The target is a lipoyl-binding domain-containing protein from Candidatus Bathyarchaeota archaeon.

Target sequence, possibly a single domain: MVWLASGEFIKYLYMPKVEIKSLKPKSKMTVLAWLKDEGEIFVRLEPILYVKTDVGVVEVKAPQTGVLQKKLVDEGAAITVGQPLAIFTEPGERVRFYGG

Starting binder sequence: SEEELRVFEAALRRALESFSGIDPERFLEAFFKDLERSGDREELSEALRRGGLEAKAQIHKAIRDFAKRNPDIISLEEARRLADASIEILESQ

Modelled complex:
């Protein structure tokens, strides 16, 4: 069963834990740039966005193949580890494009 | 820092050779004027000096921001392709 609004079939792209040997866990992080638009397909390990952190730039990669359904944060937004950044679904499920 | 921007400009020029709908000289003139006006020139120059993911991220950001402000010159899809191509050229050197 596939639901666009269902939590059972939507998936979240989370801000990953940054491995910090010498920095505090409360490092400031902001969205630097999105590389995908809503409705685009991506494959596992493909870069989805860049995040600026105290230790430099982090590349957030797709955890699995999917279709980007919604960006939850804008460029310039402050974010934290574990924060949901986007909603996606598996490919071939009922995919809706809202803009183009 | 001027050296890094000059090397990046050369990479952009080479990458633009594969783009049939974009005049390289028109793009380069507009892009670097926009970079000056937006105040991002020094940030890009420093990122290029550092290299790695910092350079990749700032290249993508700068070209994407330019495309947003200049959709008549380059689309967002073309901007992503240009950034990827210019990064490949920079990494090959």
């Amino acid at each position: 069963m596939v639901w666009l609004a269902s939590g059972e079939f939507i998936k979240y792209l989370y801000m990953p834990k940054v491995e910090i040997k010498s920095l505090k866990p409360k490092s400031k992080m902001t969205v630097l740039a999105w590389l995908k638009d809503e409705g685009e397909i991506f494959v596992r390990l493909e870069p989805i966005l860049y995040v600026k952190t105290d230790v430099g730039v982090v590349e957030v990669k797709a955890p699995q193949t999917g279709v980007l359904q919604k960006k939850l944060v804008d460029e310039g937004a402050a974010i934290t580890v574990g924060q949901p950044l986007a909603i996606f679904t598996e490919p071939g499920e009922r995919v809706r494009f809202y803009g183009g | 820092s001027e050296e890094e921007l000059r090397v990046f400009e050369a990479a952009l020029r080479r990458a633009l050779e594969s783009f049939s709908g974009i005049d390289p000289e028109r793009f380069l003139e507009a892009f670097f004027k926009d970079l000056e006006r937006s105040g991002d020139r020094e940030e890009l120059s420093e990122a290029l000096r550092r290299g790695g993911l910092e350079a990749k991220a700032q290249i993508h950001k700068a070209i994407r921001d330019f495309a947003k402000r200049n959709p008549d010159i380059i689309s967002l899809e073309e901007a992503r392709r240009l950034a990827d191509a210019s990064i490949e050229i920079l990494e090959s050197q």

All structures and outcomes here come from computational prediction, with no binding measured.

What does serine in place of the binder's Ala55 do? This alanine, on helix 4, has no steady contact with the target. The replacement is predicted to be neutral. Serine finds no partner either, and although binder Arg80 gains a salt bridge with target Glu40, the starting design remains the baseline.

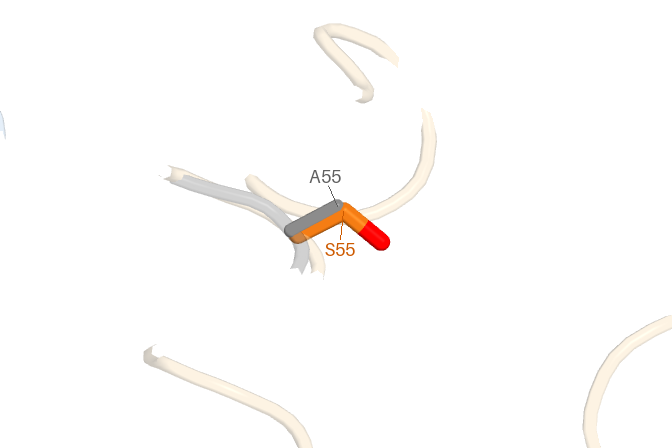
Serine (orange) in place of Ala55 (gray), with no target residue (blue in these close-ups) near enough to draw. Dashes in these pictures mark polar contacts in a single prediction; only those that persist from model to model count as bonds in the text.

How does the binder fare with glycine in place of Ala57 and histidine in place of Lys61? The alanine rests against the target's Tyr50, and the lysine against its Ala33. Predicted binding is improved, making this candidate the baseline. Gly57 only grazes the target, while His61 lies against target Leu32 and hydrogen-bonds to its backbone. Binder Glu54 and Arg80 gain hydrogen bonds to the backbone of target Val57 and Leu35, respectively. The helix may sit closer, but neither replacement can be credited alone.

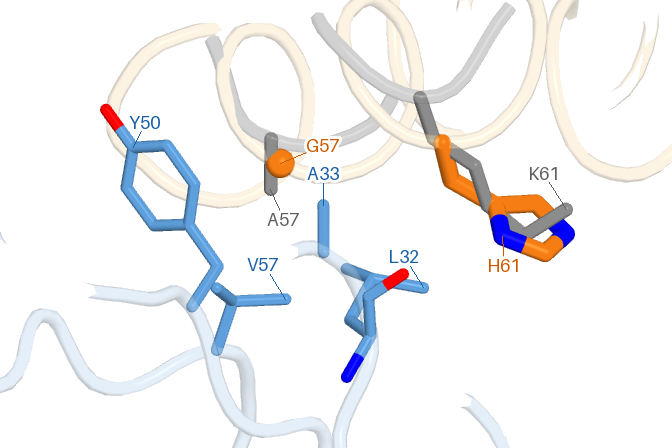
Glycine in place of Ala57 and histidine in place of Lys61, with target Leu32, Ala33, Tyr50 and Val57.

What about isoleucine in place of the binder's Lys56, which leans on target Tyr50? It is predicted to destabilize the complex severely, leaving no reliable placement for the binder. A long, flexible, positive side chain may suit this spot better than a short, branched one.

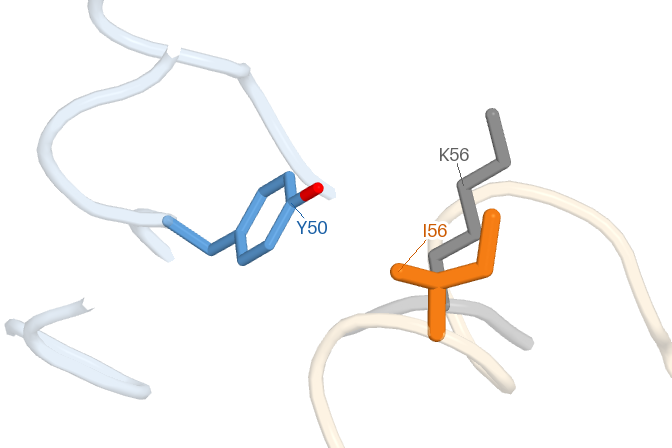
Isoleucine in place of Lys56, with target Tyr50.

What happens with methionine in place of the binder's Arg64? The arginine lies against target Glu75 and forms a salt bridge with it, though the like charge of target Lys71 is close. The candidate is predicted to be highly deleterious. Its docking becomes uncertain, plausibly because methionine cannot pair with the glutamate.

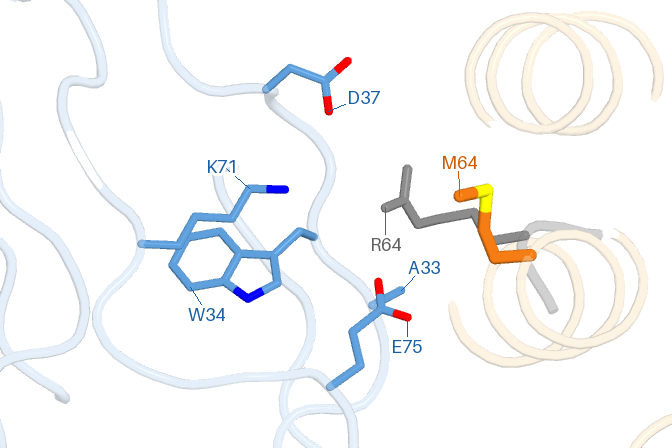
Methionine in place of Arg64, with target Ala33, Trp34, Asp37, Lys71 and Glu75.

Does isoleucine in place of Phe19, a binder loop residue with no lasting target contact, make a difference? Predicted binding is essentially unchanged. Isoleucine also stays off the interface, and the baseline keeps phenylalanine.

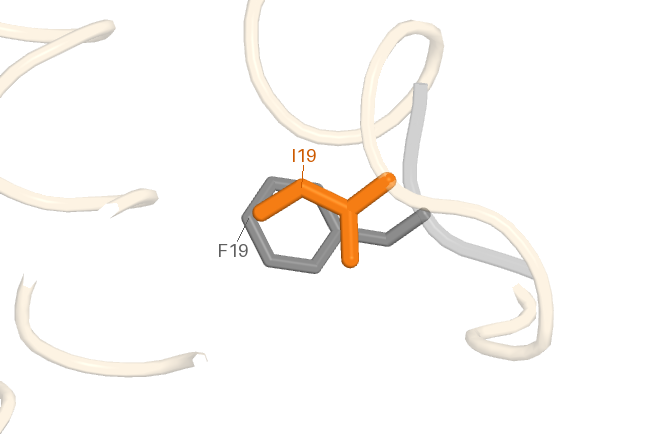
Isoleucine in place of Phe19, with no target residue nearby.

What comes of serine in place of the binder's Leu53, which sits against target Val57 and Glu59? This is predicted to impair binding. Serine merely brushes those residues and target Tyr50, and binder His60 loses its hold on that tyrosine. A small polar group probably leaves this largely nonpolar patch poorly covered.

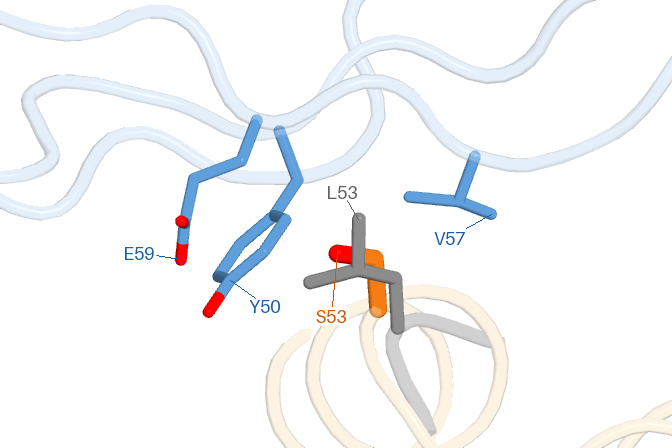
Serine in place of Leu53, with target Tyr50, Val57 and Glu59.

And lysine in place of the binder's Gln58, which only skims target Leu32? The replacement is predicted to be very damaging. No dependable arrangement of the complex emerges, perhaps because the new positive charge lands near the target's own Lys52.

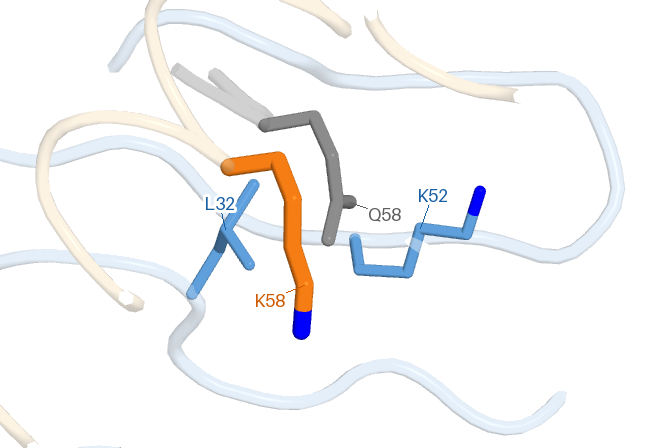
Lysine in place of Gln58, with target Leu32 and Lys52.

How does leucine do in place of the binder's Arg64, the partner of target Glu75? Predicted binding is sharply reduced. Leucine makes only glancing contact with target Trp34, and the salt bridge is gone. As with methionine, a hydrophobic side chain seems a poor match for these charged surroundings.

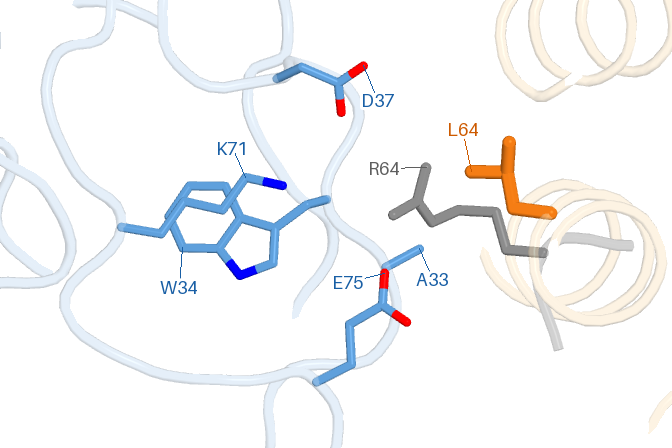
Leucine in place of Arg64, with target Ala33, Trp34, Asp37, Lys71 and Glu75.

What if lysine goes in place of Arg64, opposite the same target glutamate? It is predicted to be deleterious, though less so than methionine or leucine. Lysine keeps the salt bridge and adds a hydrogen bond to the backbone of target Trp34, but binder His60 slips off target Tyr50. Charge alone appears insufficient, and arginine's reach and flat tip may help position the helix.

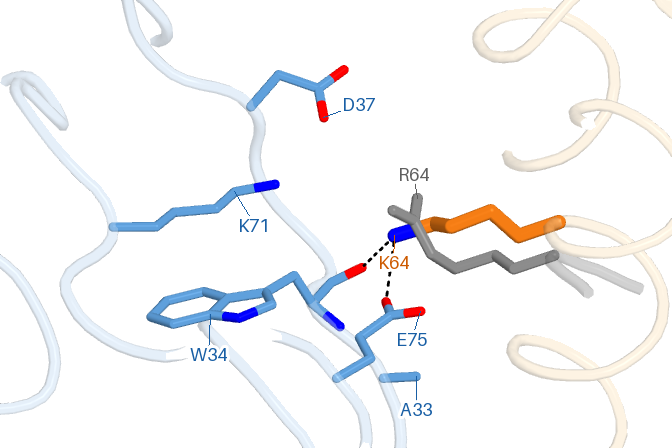
Lysine in place of Arg64, with target Ala33, Trp34, Asp37, Lys71 and Glu75.

What follows from tyrosine in place of the binder's Glu43 together with alanine in place of Arg64? Glu43, on helix 3, forms a salt bridge with target Lys52, as Arg64 does with target Glu75. The pair is predicted to destabilize the complex. Neither new residue holds a steady contact. The lost bridges are a likely cause, though their shares cannot be separated.

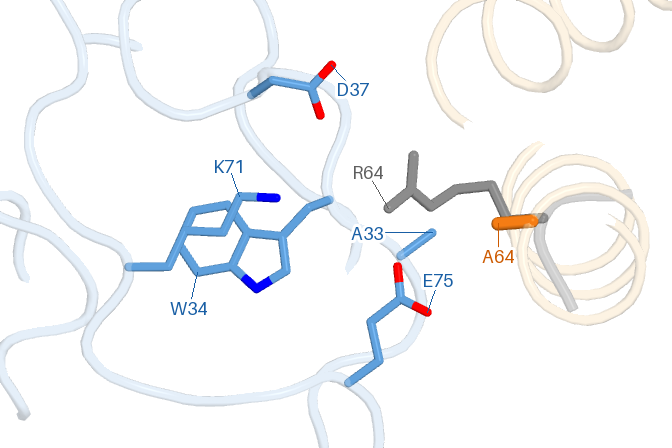
Alanine in place of Arg64, with target Ala33, Trp34, Asp37, Lys71 and Glu75.

What about methionine in place of the binder's Leu53 and tyrosine in place of His60? The leucine meets target Val57 and Glu59, while the histidine nestles against target Leu35 and Tyr50. Together they are predicted to impair binding greatly, and the binder's position becomes unreliable. Extra length or bulk may crowd the interface, but either replacement could be responsible.

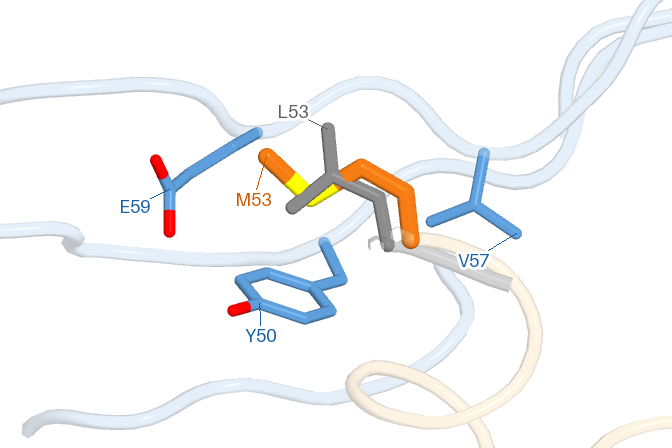
Methionine in place of Leu53, with target Tyr50, Val57 and Glu59.

How does leucine in place of the binder's Glu54 work out? The glutamate touches target Gly56 and hydrogen-bonds to the backbone of target Val57. Predicted binding is reduced. Leucine settles against target Lys52 and Val57, but its side chain cannot hydrogen-bond. Binder His61 switches from target Leu32 to Glu75, and binder His60 leaves target Tyr50, suggesting that the glutamate helps keep the helix aligned.

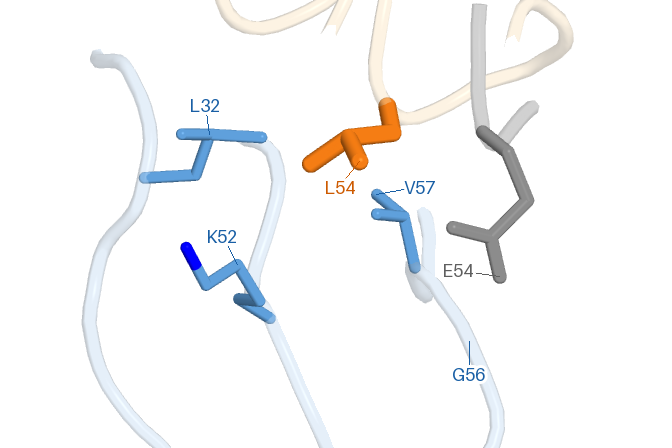
Leucine in place of Glu54, with target Leu32, Lys52, Gly56 and Val57.

And isoleucine in place of Glu54, beside target Gly56 and Val57? This candidate is predicted to be severely damaging, with no trustworthy docking. Isoleucine also lacks a polar tip, and its branch near the backbone may fit less easily than leucine's.

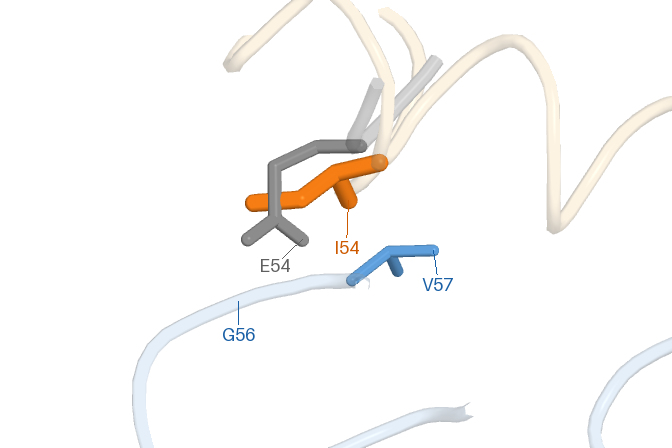
Isoleucine in place of Glu54, with target Gly56 and Val57.

What does valine do in place of the binder's Leu53, next to target Val57 and Glu59? It is predicted to stabilize the complex and joins the baseline. Valine fits against target Tyr50 and Val57, letting go of Glu59, and binder Glu54 now presses on that target valine too. Given the serine result, this site seems to prefer a side chain that is compact but still hydrophobic.

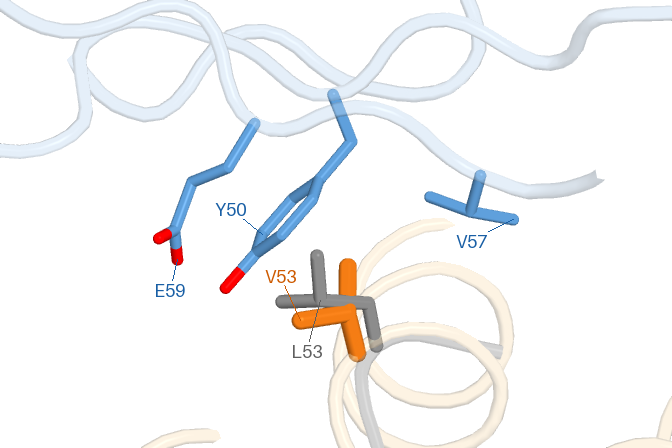
Valine in place of Leu53, with target Tyr50, Val57 and Glu59.

What happens with tryptophan in place of the binder's Gln58, now in light contact with target Leu32 and Lys52? The replacement is predicted to be beneficial and is carried forward. Tryptophan lies firmly against both residues, although binder Glu43 loses its salt bridge with that lysine. The broad ring probably covers the leucine and the lysine's hydrocarbon stem without bringing in a repelling charge.

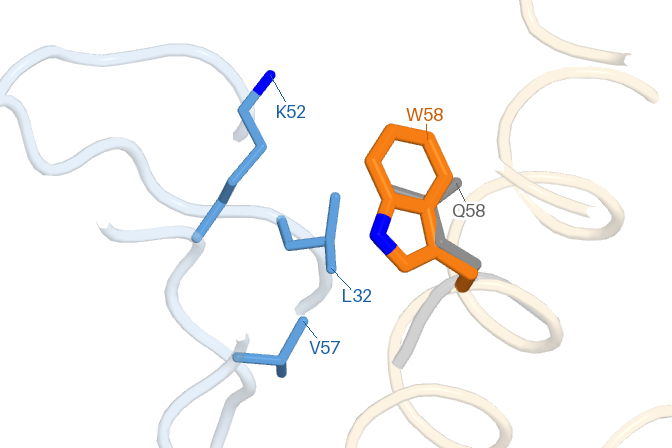
Tryptophan in place of Gln58, with target Leu32, Lys52 and Val57.

How about arginine in place of the binder's Lys56, still resting on target Tyr50? It is predicted to be tolerated, with no clear gain, so lysine stays. Arginine keeps the tyrosine contact, consistent with a preference for long, positive side chains. It also forms a salt bridge with target Glu59, and the contacts do not explain why this adds so little.

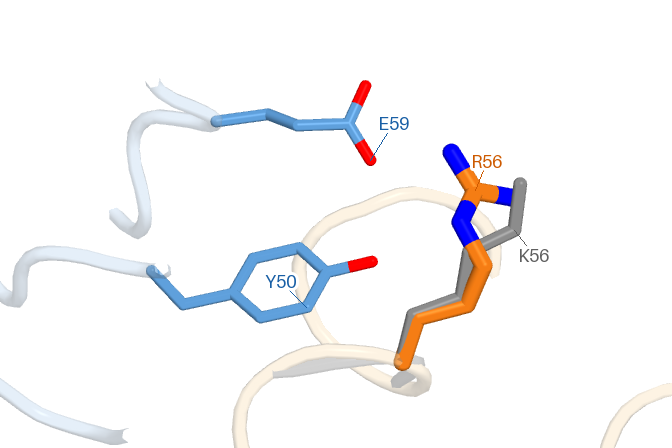
Arginine in place of Lys56, with target Tyr50 and Glu59.

What comes of alanine in place of the binder's Lys68 plus lysine in place of Arg80? Lys68 forms a salt bridge with target Glu75. Arg80, on helix 5, pairs with target Glu40, lies against target Leu35 and hydrogen-bonds to its backbone. Predicted binding is greatly reduced. Ala68 has no steady contact, whereas Lys80 keeps the arginine's interactions and adds a bridge to target Asp37. That hints at the loss of Lys68 as the cause, but neither replacement is tested alone.

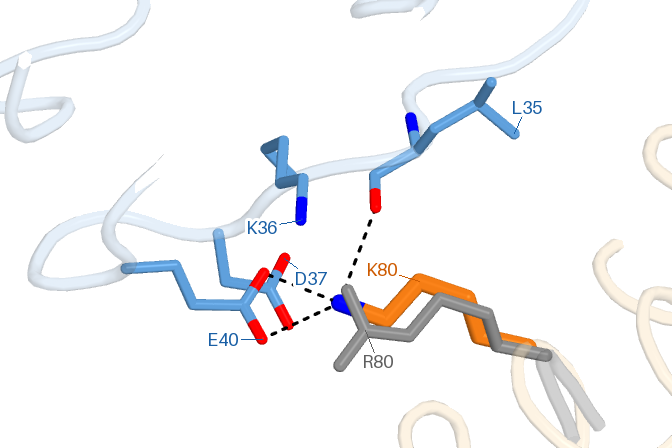
Lysine in place of Arg80, with target Leu35, Lys36, Asp37 and Glu40.

Does valine in place of the binder's Leu28, on helix 2 and without steady target contact, matter? It is predicted to be neutral. Valine likewise finds nothing to hold on the target, and the baseline stands.

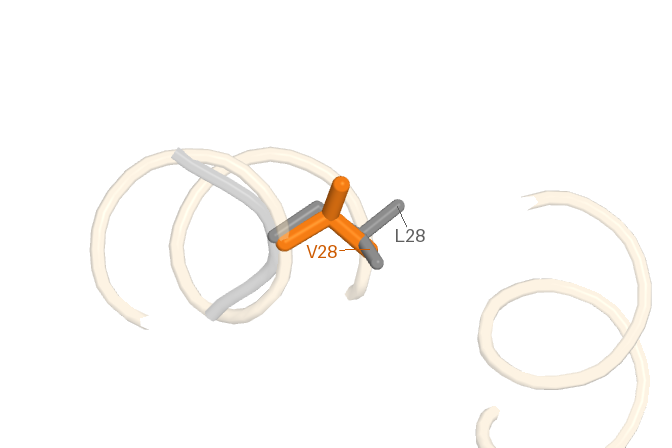
Valine in place of Leu28, with no target residue nearby.

The best design overall carries Val53, Gly57, Trp58 and His61. Its interface is modelled with confidence, and its predicted binding is greatly improved over the start.

Final binder sequence: SEEELRVFEAALRRALESFSGIDPERFLEAFFKDLERSGDREELSEALRRGGVEAKGWIHHAIRDFAKRNPDIISLEEARRLADASIEILESQ

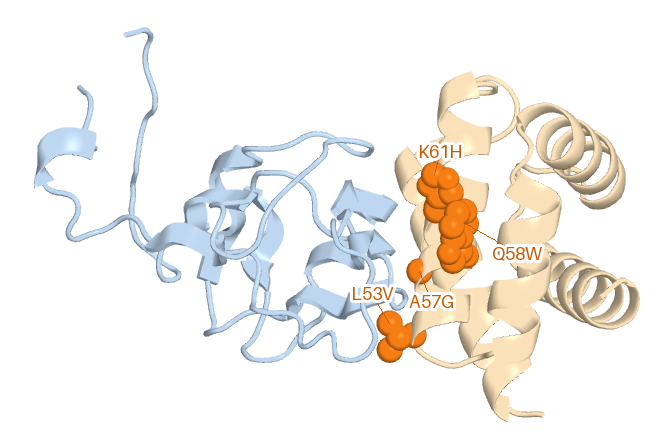
The final complex, with the target pale blue, the binder pale orange and side chains that differ from the start as orange spheres.

For this target, the predictions favor an interface carried mainly by binder helix 4. They favor a compact hydrophobic residue at binder position 53, against target Tyr50 and Val57, and a large aromatic at 58, over target Leu32 and Lys52. Glutamate at 54 and histidine at 61 hydrogen-bond to the target backbone, with the histidine supported only in combination with glycine at 57. Lysine or arginine at 56 and histidine at 60 meet target Tyr50. Positive residues face the target's acidic ones: arginine at 64 and probably lysine at 68 for Glu75, and arginine at 80 for Glu40.

The predictions argue against replacing Arg64, even with lysine, and against branched hydrophobic residues at binder positions 54 and 56, serine at 53, lysine at 58, or Met53 combined with Tyr60. The replacements tried at 19, 28 and 55, which make no steady target contact, offer no clear predicted gain.